Side-chain replacements in an antibody Fv against a Clostridioides difficile protein

The target was a peptidoglycan-binding domain-containing protein from Clostridioides difficile, possibly just one domain of it, and the starting binder was an antibody Fv. Every structure and outcome here reflects how a prediction model saw the interface, and none came from an experiment.

Target sequence: IIRYKKGYVFEVTGPKSYTLNVSNTVVGYNRVESGNPVHLVQLLCRTLDGSSIDDDSEFGPATYNAVKSLQGRLGLTRDGIVGRSHLASCRRALLEKRLSH

Starting design: VH: QVQLVQSGGEVKKPGASVKVSCKASGYSFDNNTISWVRQAPGQGLEWMGWISLNSRKTKYAQKVQGRVSMTIDTHTSTANMELRSLRSDDTAVYYCAKRLYYILPGGPYLYKDVWGQGTTVTVSS VL: DVVMTQSPLSLPVTLGQPASISCRSSQSLLDGAGILWLSWFQQRPGQSPRRLIYKGSKLDSGVPDRFSGSGSGTDFTLKISRVEAEDVGVYYCMQDYDKAYTFGGGTKVEIK

Predicted structure:
């Protein structure tokens, strides 16, 4: 489960919980390709776009395609690269969704 | 320096179970997958499965599906693989492996593949 | 299921000479971004496997540049530009396009 906190700070609750500041993080091929930033991106795809990708913290073909799909939903360039503008759109969508189910 | 240190070798009878442990040292247990690979004597590498630290989800190779369980204990930074209903063709060296991602202070991203030393499991009647 | 086929099974080599190992996949390992999801591993006698190459051609950290990888969507090559004594061992290709991590059968490199 993802919660937006403030700025570019996201909180992830699950079997392993963490808090990330991704203000200076770019996820994608030839950028950050593994670890908590990738896991956050995978969860955003699952939460905001209903993706069924594995949330294994490793950026690969399935995650790349899921990011492009989410980018399309958010009206962003479909390049598979998650930077500040992508994350800003994701935080707006999280706030609107009000994840309480 | 990150190392994966595995438990010692074991001799088992057919029908028994074995649990192989894999402990990470040098850095905190990070947030990608641990993979398990085995190698029968004189044979090639055979992937058995992986477990995701963040989701605890697993994927197992079809050949061992139903007989294998992979778990993670974050308190001890240890991954465990249990193989049940052992047969003689389960005799192998069992490896754990992990991809590491470092961000060095002020420095570059570093990607590295790390393997445990291997655990020999012998299944004999 | 993806099938990975290596050739040759055994490769006798001469120190200082080049060596070449081939791998073929039953399905394309090229994704929509142009990434080849193929890795090469080395296993020296009595040691754990070690990744040499990932994403078809990228060297893993600490791997000497006499190793190189190339390929298309289904045909791949590992080259050693000048074989050294420490290069003795078994070499494996591996696909991880679908995260099922399928290894080839291995190629044993021995000094003549």

Numbering runs sequentially along each chain, not by an antibody scheme. Binder residues are marked VH or VL, and unmarked residues belong to the target.

The starting design sat mostly on target loops. One acidic stretch met three basic side chains, with salt bridges from VH Lys57 to Asp55, VL Lys99 to Asp56 and VH Arg99 to Glu58. CDR-H3 tyrosines lay against Val32, Glu33 and Ser34, while CDR-L1 covered Tyr29 and the helical residues Pro61 and Tyr64.

The first variant, VH S55Y in CDR-H2, ranked lower than the starting design. The serine had only grazed Pro15 and Asp55, and with tyrosine the complex could not be placed with confidence. A large ring may be hard to accommodate at this edge of the site. The starting design was kept.

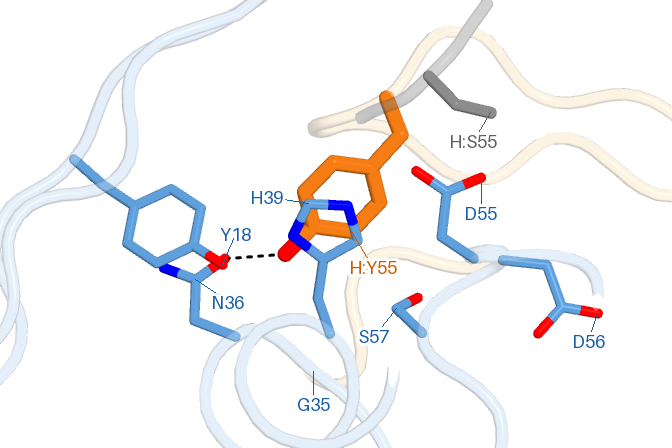
VH S55Y near target His39, Asp55, Asp56 and Ser57, with the old side chain gray, the new one orange and target residues blue. The close-ups each come from a single predicted structure, whose polar contacts are dashed; the text counts only contacts that most of the models share.

VH N31H with VL K99R was inferior by the score. In CDR-H1, VH Asn31 had hydrogen-bonded to Asn36 and made a backbone hydrogen bond with Ser57, while VL Lys99 in CDR-L3 had paired with Asp56. The variant had no reliable pose, so either replacement could have been responsible, although arginine preserved the charge.

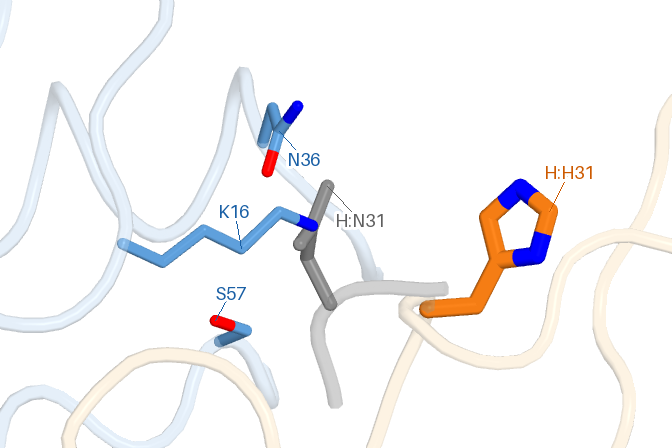
VH N31H with target Lys16, Asn36 and Ser57.

Pairing VL G32R with VL K99R gave a variant that ranked far lower. VL Gly32 in CDR-L1 had just brushed Tyr64, and arginine put a long, charged side chain where there had been none. The binding geometry was again uncertain. Both variants containing VL K99R had fallen behind, but neither tested it alone.

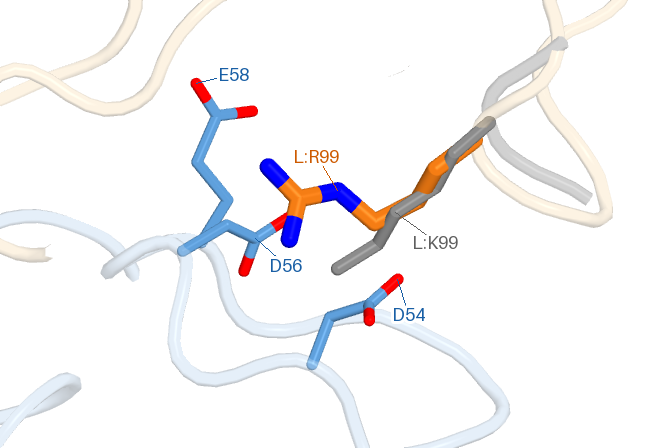
VL K99R near target Asp54, Asp56 and Glu58, with the variant laid onto the earlier design's pose.

VL W37Y, on its own, was far inferior by the score. This CDR-L1 tryptophan had rested against Tyr29, Gly60 and Pro61, and the tyrosine version yielded no dependable pose. The broad indole probably spanned those residues in a way that a single ring could not.

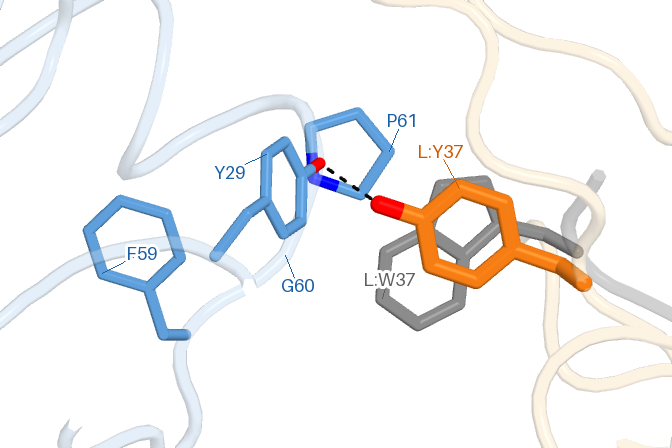
VL W37Y with target Tyr29, Phe59, Gly60 and Pro61.

The combination of VL A33S and VL Y97P ranked much lower. The alanine had nestled against Tyr29 and Tyr64, and the CDR-L3 tyrosine against Pro61. Serine adds polarity, while proline removes the aromatic ring and constrains the backbone. Either might have disturbed this largely nonpolar patch, but no trustworthy pose emerged to distinguish them.

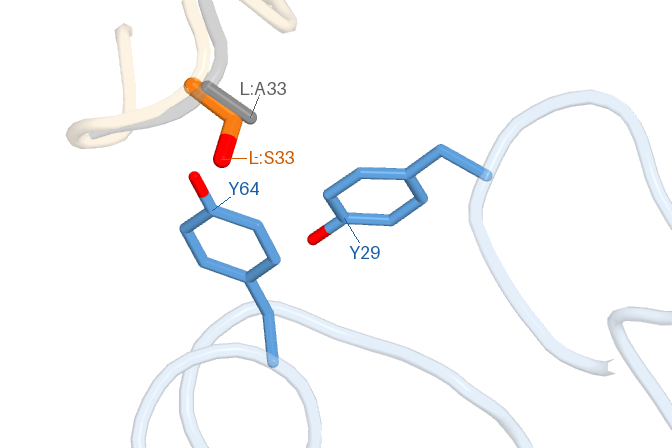
VL A33S near target Tyr29 and Tyr64, with the variant laid onto the earlier design's pose.

VH I103R in CDR-H3 ranked higher and became the best design so far. Neither isoleucine nor arginine held a consistent contact with the target, so the contacts did not explain the gain. An effect on the loop itself, or a longer-range attraction to the acidic site, was only a possibility. Later variants carried this arginine.

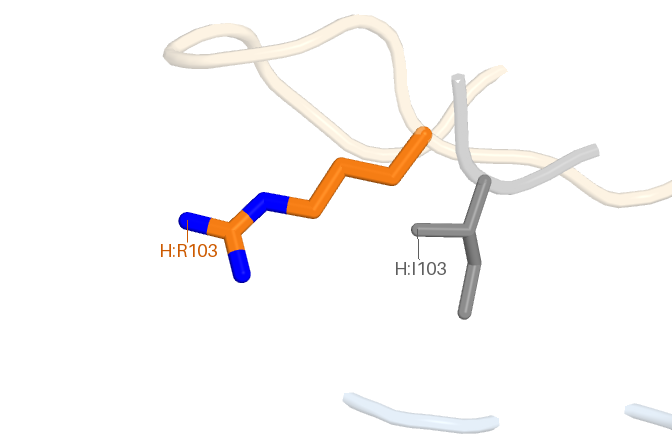
VH I103R, with the old binder laid onto the new pose and no target residue close enough to be drawn.

With VH S55A and VL Y97W, the variant ranked below the best design so far. The alanine touched Asp56, where serine had lightly met Pro15, His39 and Asp55, and tryptophan lay on Pro61 as tyrosine had. New contacts appeared with Pro15, Lys16 and Asp54, but VH Trp50 left Asp54 and Asp56, and VH Asn32 stopped packing against Glu58. Those losses may have outweighed the additions, though neither replacement could be singled out.

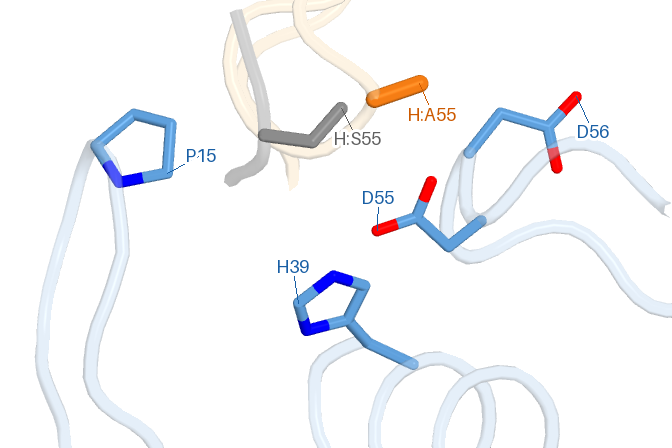
VH S55A with target Pro15, His39, Asp55 and Asp56.

The single CDR-H1 replacement VH N32D was much inferior by the score. Asparagine had hydrogen-bonded to Ser34 and Glu58, whereas aspartate kept no stable contact. VH Asn54 also lost its backbone hydrogen bond with Lys16, although VH Ser55 settled against Asp55. Aspartate has nearly the same shape as asparagine, but it lacks the amide donor and carries a negative charge, which Glu58 probably repelled.

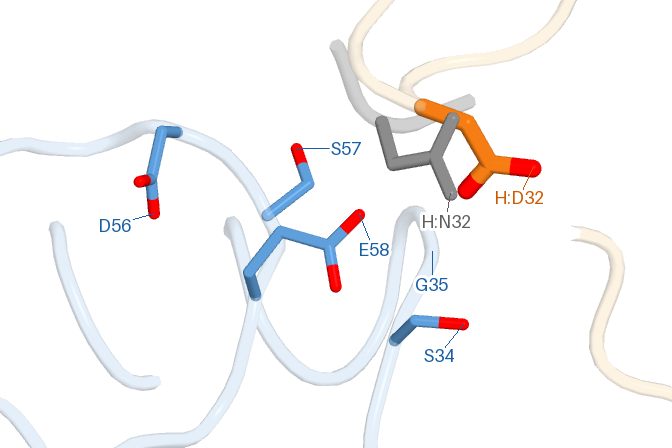
VH N32D with target Ser34, Asp56, Ser57 and Glu58.

VL A33Y ranked far below the best design so far. The alanine methyl had fitted against Tyr29 and Tyr64, and with a ring in its place the model found no convincing arrangement. The space beside those two tyrosines was probably too tight for a third.

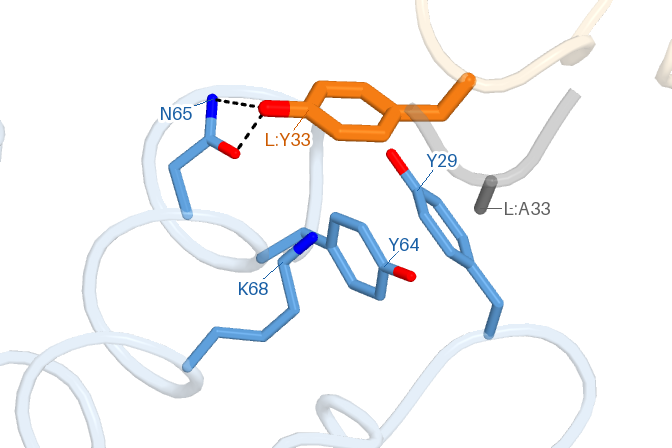
VL A33Y with target Tyr29, Tyr64, Asn65 and Lys68.

A variant carrying VH Y101H and VL I35W was inferior by the score. In CDR-H3, the tyrosine had hydrogen-bonded to the Arg31 backbone and covered Val32 and Ser34, but histidine only skimmed Ser34. The CDR-L1 tryptophan met Tyr29 as isoleucine had. Packing of VH Asn32 on Glu58 and of VH Trp50 on Asp54 also disappeared. The shorter reach of histidine was a plausible cause, though it was not isolated.

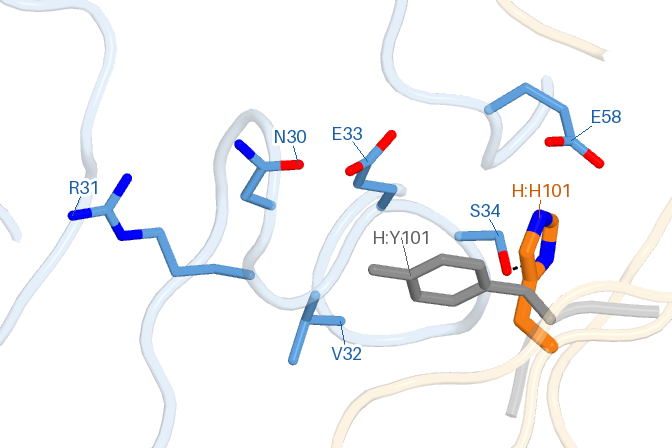
VH Y101H with target Arg31, Val32, Glu33 and Ser34.

VH N32D together with VH S52N ranked far lower. The replacements removed the amide that bonded to Ser34 and Glu58 and enlarged a CDR-H2 serine lying against Asp56, and the resulting pose was uncertain. Since VH N32D had caused a large drop alone, this said little about VH S52N.

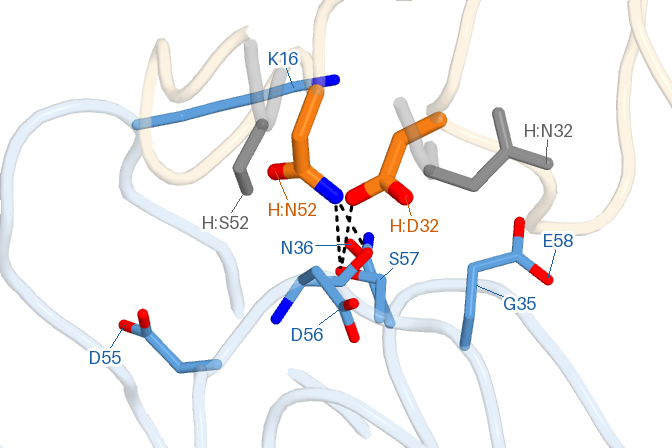
VH N32D and VH S52N with target Asp55, Asp56, Ser57 and Glu58.

For VH N32K with VH Y101M, the result was far inferior by the score. Lysine kept the hydrogen bond to Ser34 but did not engage Glu58, despite their opposite charges. Methionine retained only the Val32 contact. VH Tyr111 took over the bond to the Arg31 backbone, and VH Trp50 lost Asp54. Both flexible side chains seemed to fit less precisely than the originals, but their effects could not be separated.

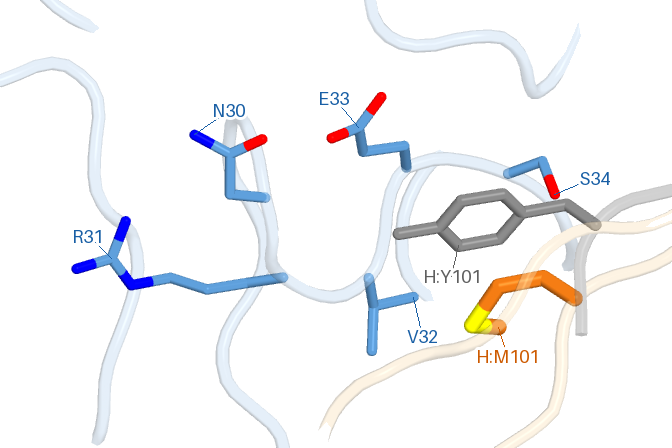
VH Y101M with target Arg31, Val32, Glu33 and Ser34.

VH N31D and VH K57R together were superior by the score, and both were carried forward in the new best design so far. In the preceding design VH Asn31 had hydrogen-bonded to Lys16, whereas aspartate rested against Gly35. In CDR-H2, arginine kept the salt bridge to Asp55 without the lysine's packing there, and it remained near the like-charged Arg46. These modest shifts offered no clear reason for the gain or for crediting either replacement.

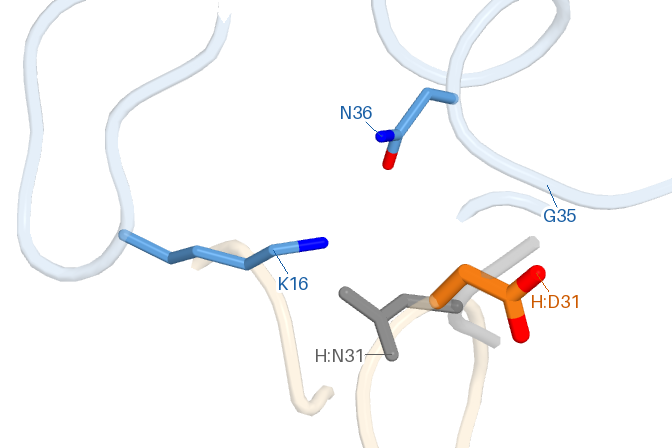
VH N31D with target Lys16, Gly35 and Asn36.

VH R99P in CDR-H3 ranked much lower. The arginine had been only marginally in touch with Glu58 in the best design so far, as was the proline, so direct contact explained little. VH Tyr101 lost its packing on Val32, while VH Asp31 gained a hydrogen bond to the Asn36 backbone. Proline may have distorted the loop, and it also removed a positive charge near the acidic stretch.

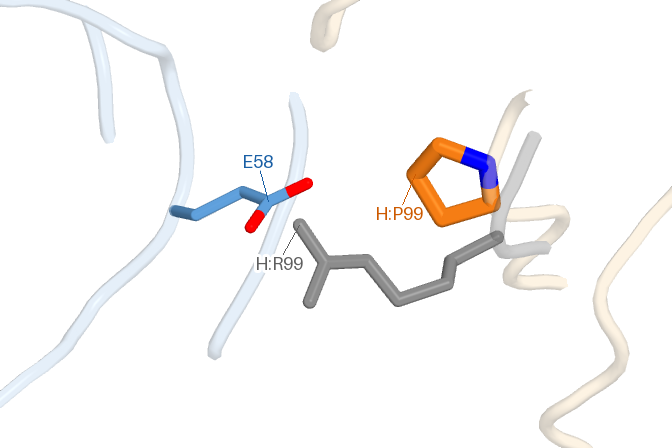
VH R99P with target Glu58.

The pair VH T33K and VH S52A ranked higher, making it the best design so far. The CDR-H1 threonine had simply leaned on Asp56, but lysine lay against both Asp56 and Glu58 and formed salt bridges with each. Alanine gave up the serine's hydrogen bond to the Asp55 backbone while staying against Asp56. VH Ser55 now supplied a bond to that backbone, and VH Arg57 reached Asp54. A positive charge between two carboxylates was the likeliest explanation, although the replacements were not tested separately.

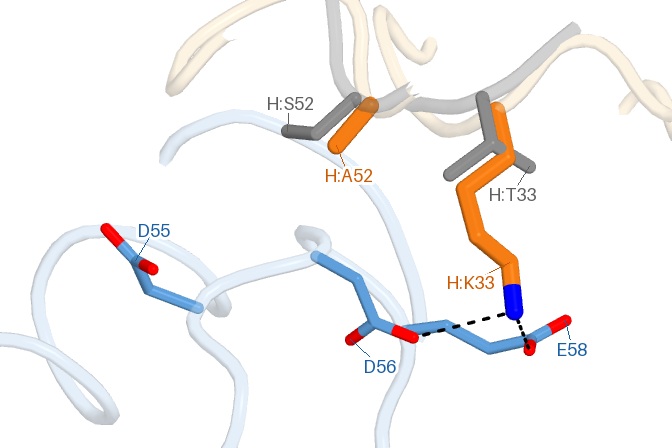
VH T33K and VH S52A with target Asp55, Asp56 and Glu58.

VH D30T with VL K99H was inferior by the score. In CDR-H1, aspartate had barely reached Asn36, and threonine made only faint contact with it and Lys16. VL Lys99 had formed a salt bridge with Asp56 and a hydrogen bond to the Glu58 backbone, both of which histidine traded for contacts with Asp54. Histidine is shorter and mostly neutral, so the lost salt bridge was a plausible but unproven cause.

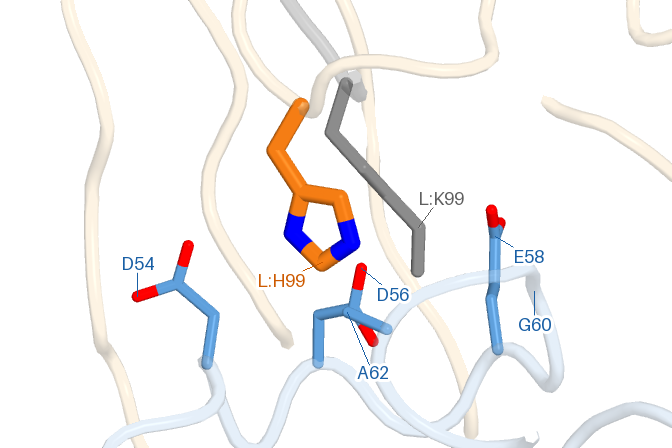
VL K99H with target Asp54, Asp56 and Glu58.

VH K33T combined with VH R99P ranked far lower. Threonine touched Asp56 but made neither of the lysine's salt bridges. VH Arg99, which in the best design so far did pair with Glu58, gave way to a proline that scarcely reached it. Glu58 thus lost both positive partners. The proline had already been costly alone, so the share due to threonine was unknown.

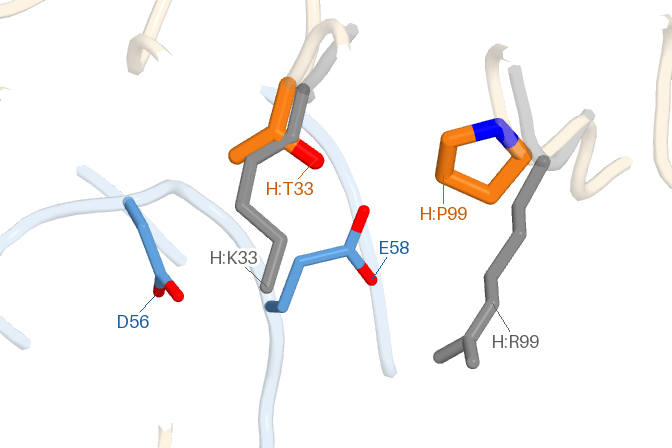
VH K33T and VH R99P with target Asp56 and Glu58.

The best design overall carried VH N31D, T33K, S52A, K57R and I103R, with VL unchanged. It ranked far higher than the starting design, and its interface was predicted with confidence.

Final design: VH: QVQLVQSGGEVKKPGASVKVSCKASGYSFDDNKISWVRQAPGQGLEWMGWIALNSRRTKYAQKVQGRVSMTIDTHTSTANMELRSLRSDDTAVYYCAKRLYYRLPGGPYLYKDVWGQGTTVTVSS VL: DVVMTQSPLSLPVTLGQPASISCRSSQSLLDGAGILWLSWFQQRPGQSPRRLIYKGSKLDSGVPDRFSGSGSGTDFTLKISRVEAEDVGVYYCMQDYDKAYTFGGGTKVEIK

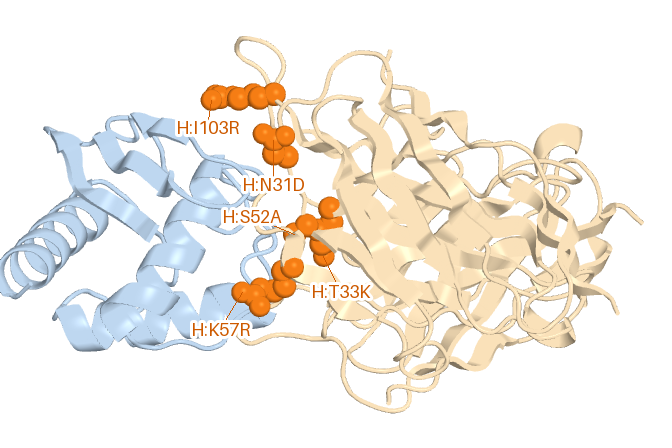
The whole final complex, with the target pale blue, the binder pale orange and the side chains that differ from the start shown as orange spheres.

For this target, the predictions favored well-placed positive charge along the loop from Asp54 to Glu58. VH Lys33 bridged Asp56 and Glu58, VH Arg99 paired with Glu58, VH Arg57 with Asp55, and VL Lys99 with Asp56. VH Trp50 and a small residue at VH position 52 packed alongside. Charge alone did not seem sufficient, since VH position 32 did best with a neutral asparagine bonded to Ser34. Arginine was also favored at VH position 103, for reasons the contacts left open.

Elsewhere, the predictions favored close packing. VH Tyr101 covered Val32 to Ser34 and bonded to the Arg31 backbone. Around Tyr29, Pro61 and Tyr64, the preferred arrangement was a broad tryptophan at VL position 37 and a small alanine at VL position 33, with VL Ile35 and VL Tyr97 retained. The clearest things to avoid, each tested alone, were aspartate at VH position 32, proline at VH position 99, tyrosine in place of VL Trp37, and a bulky ring at VL position 33 or, less severely, at VH position 55.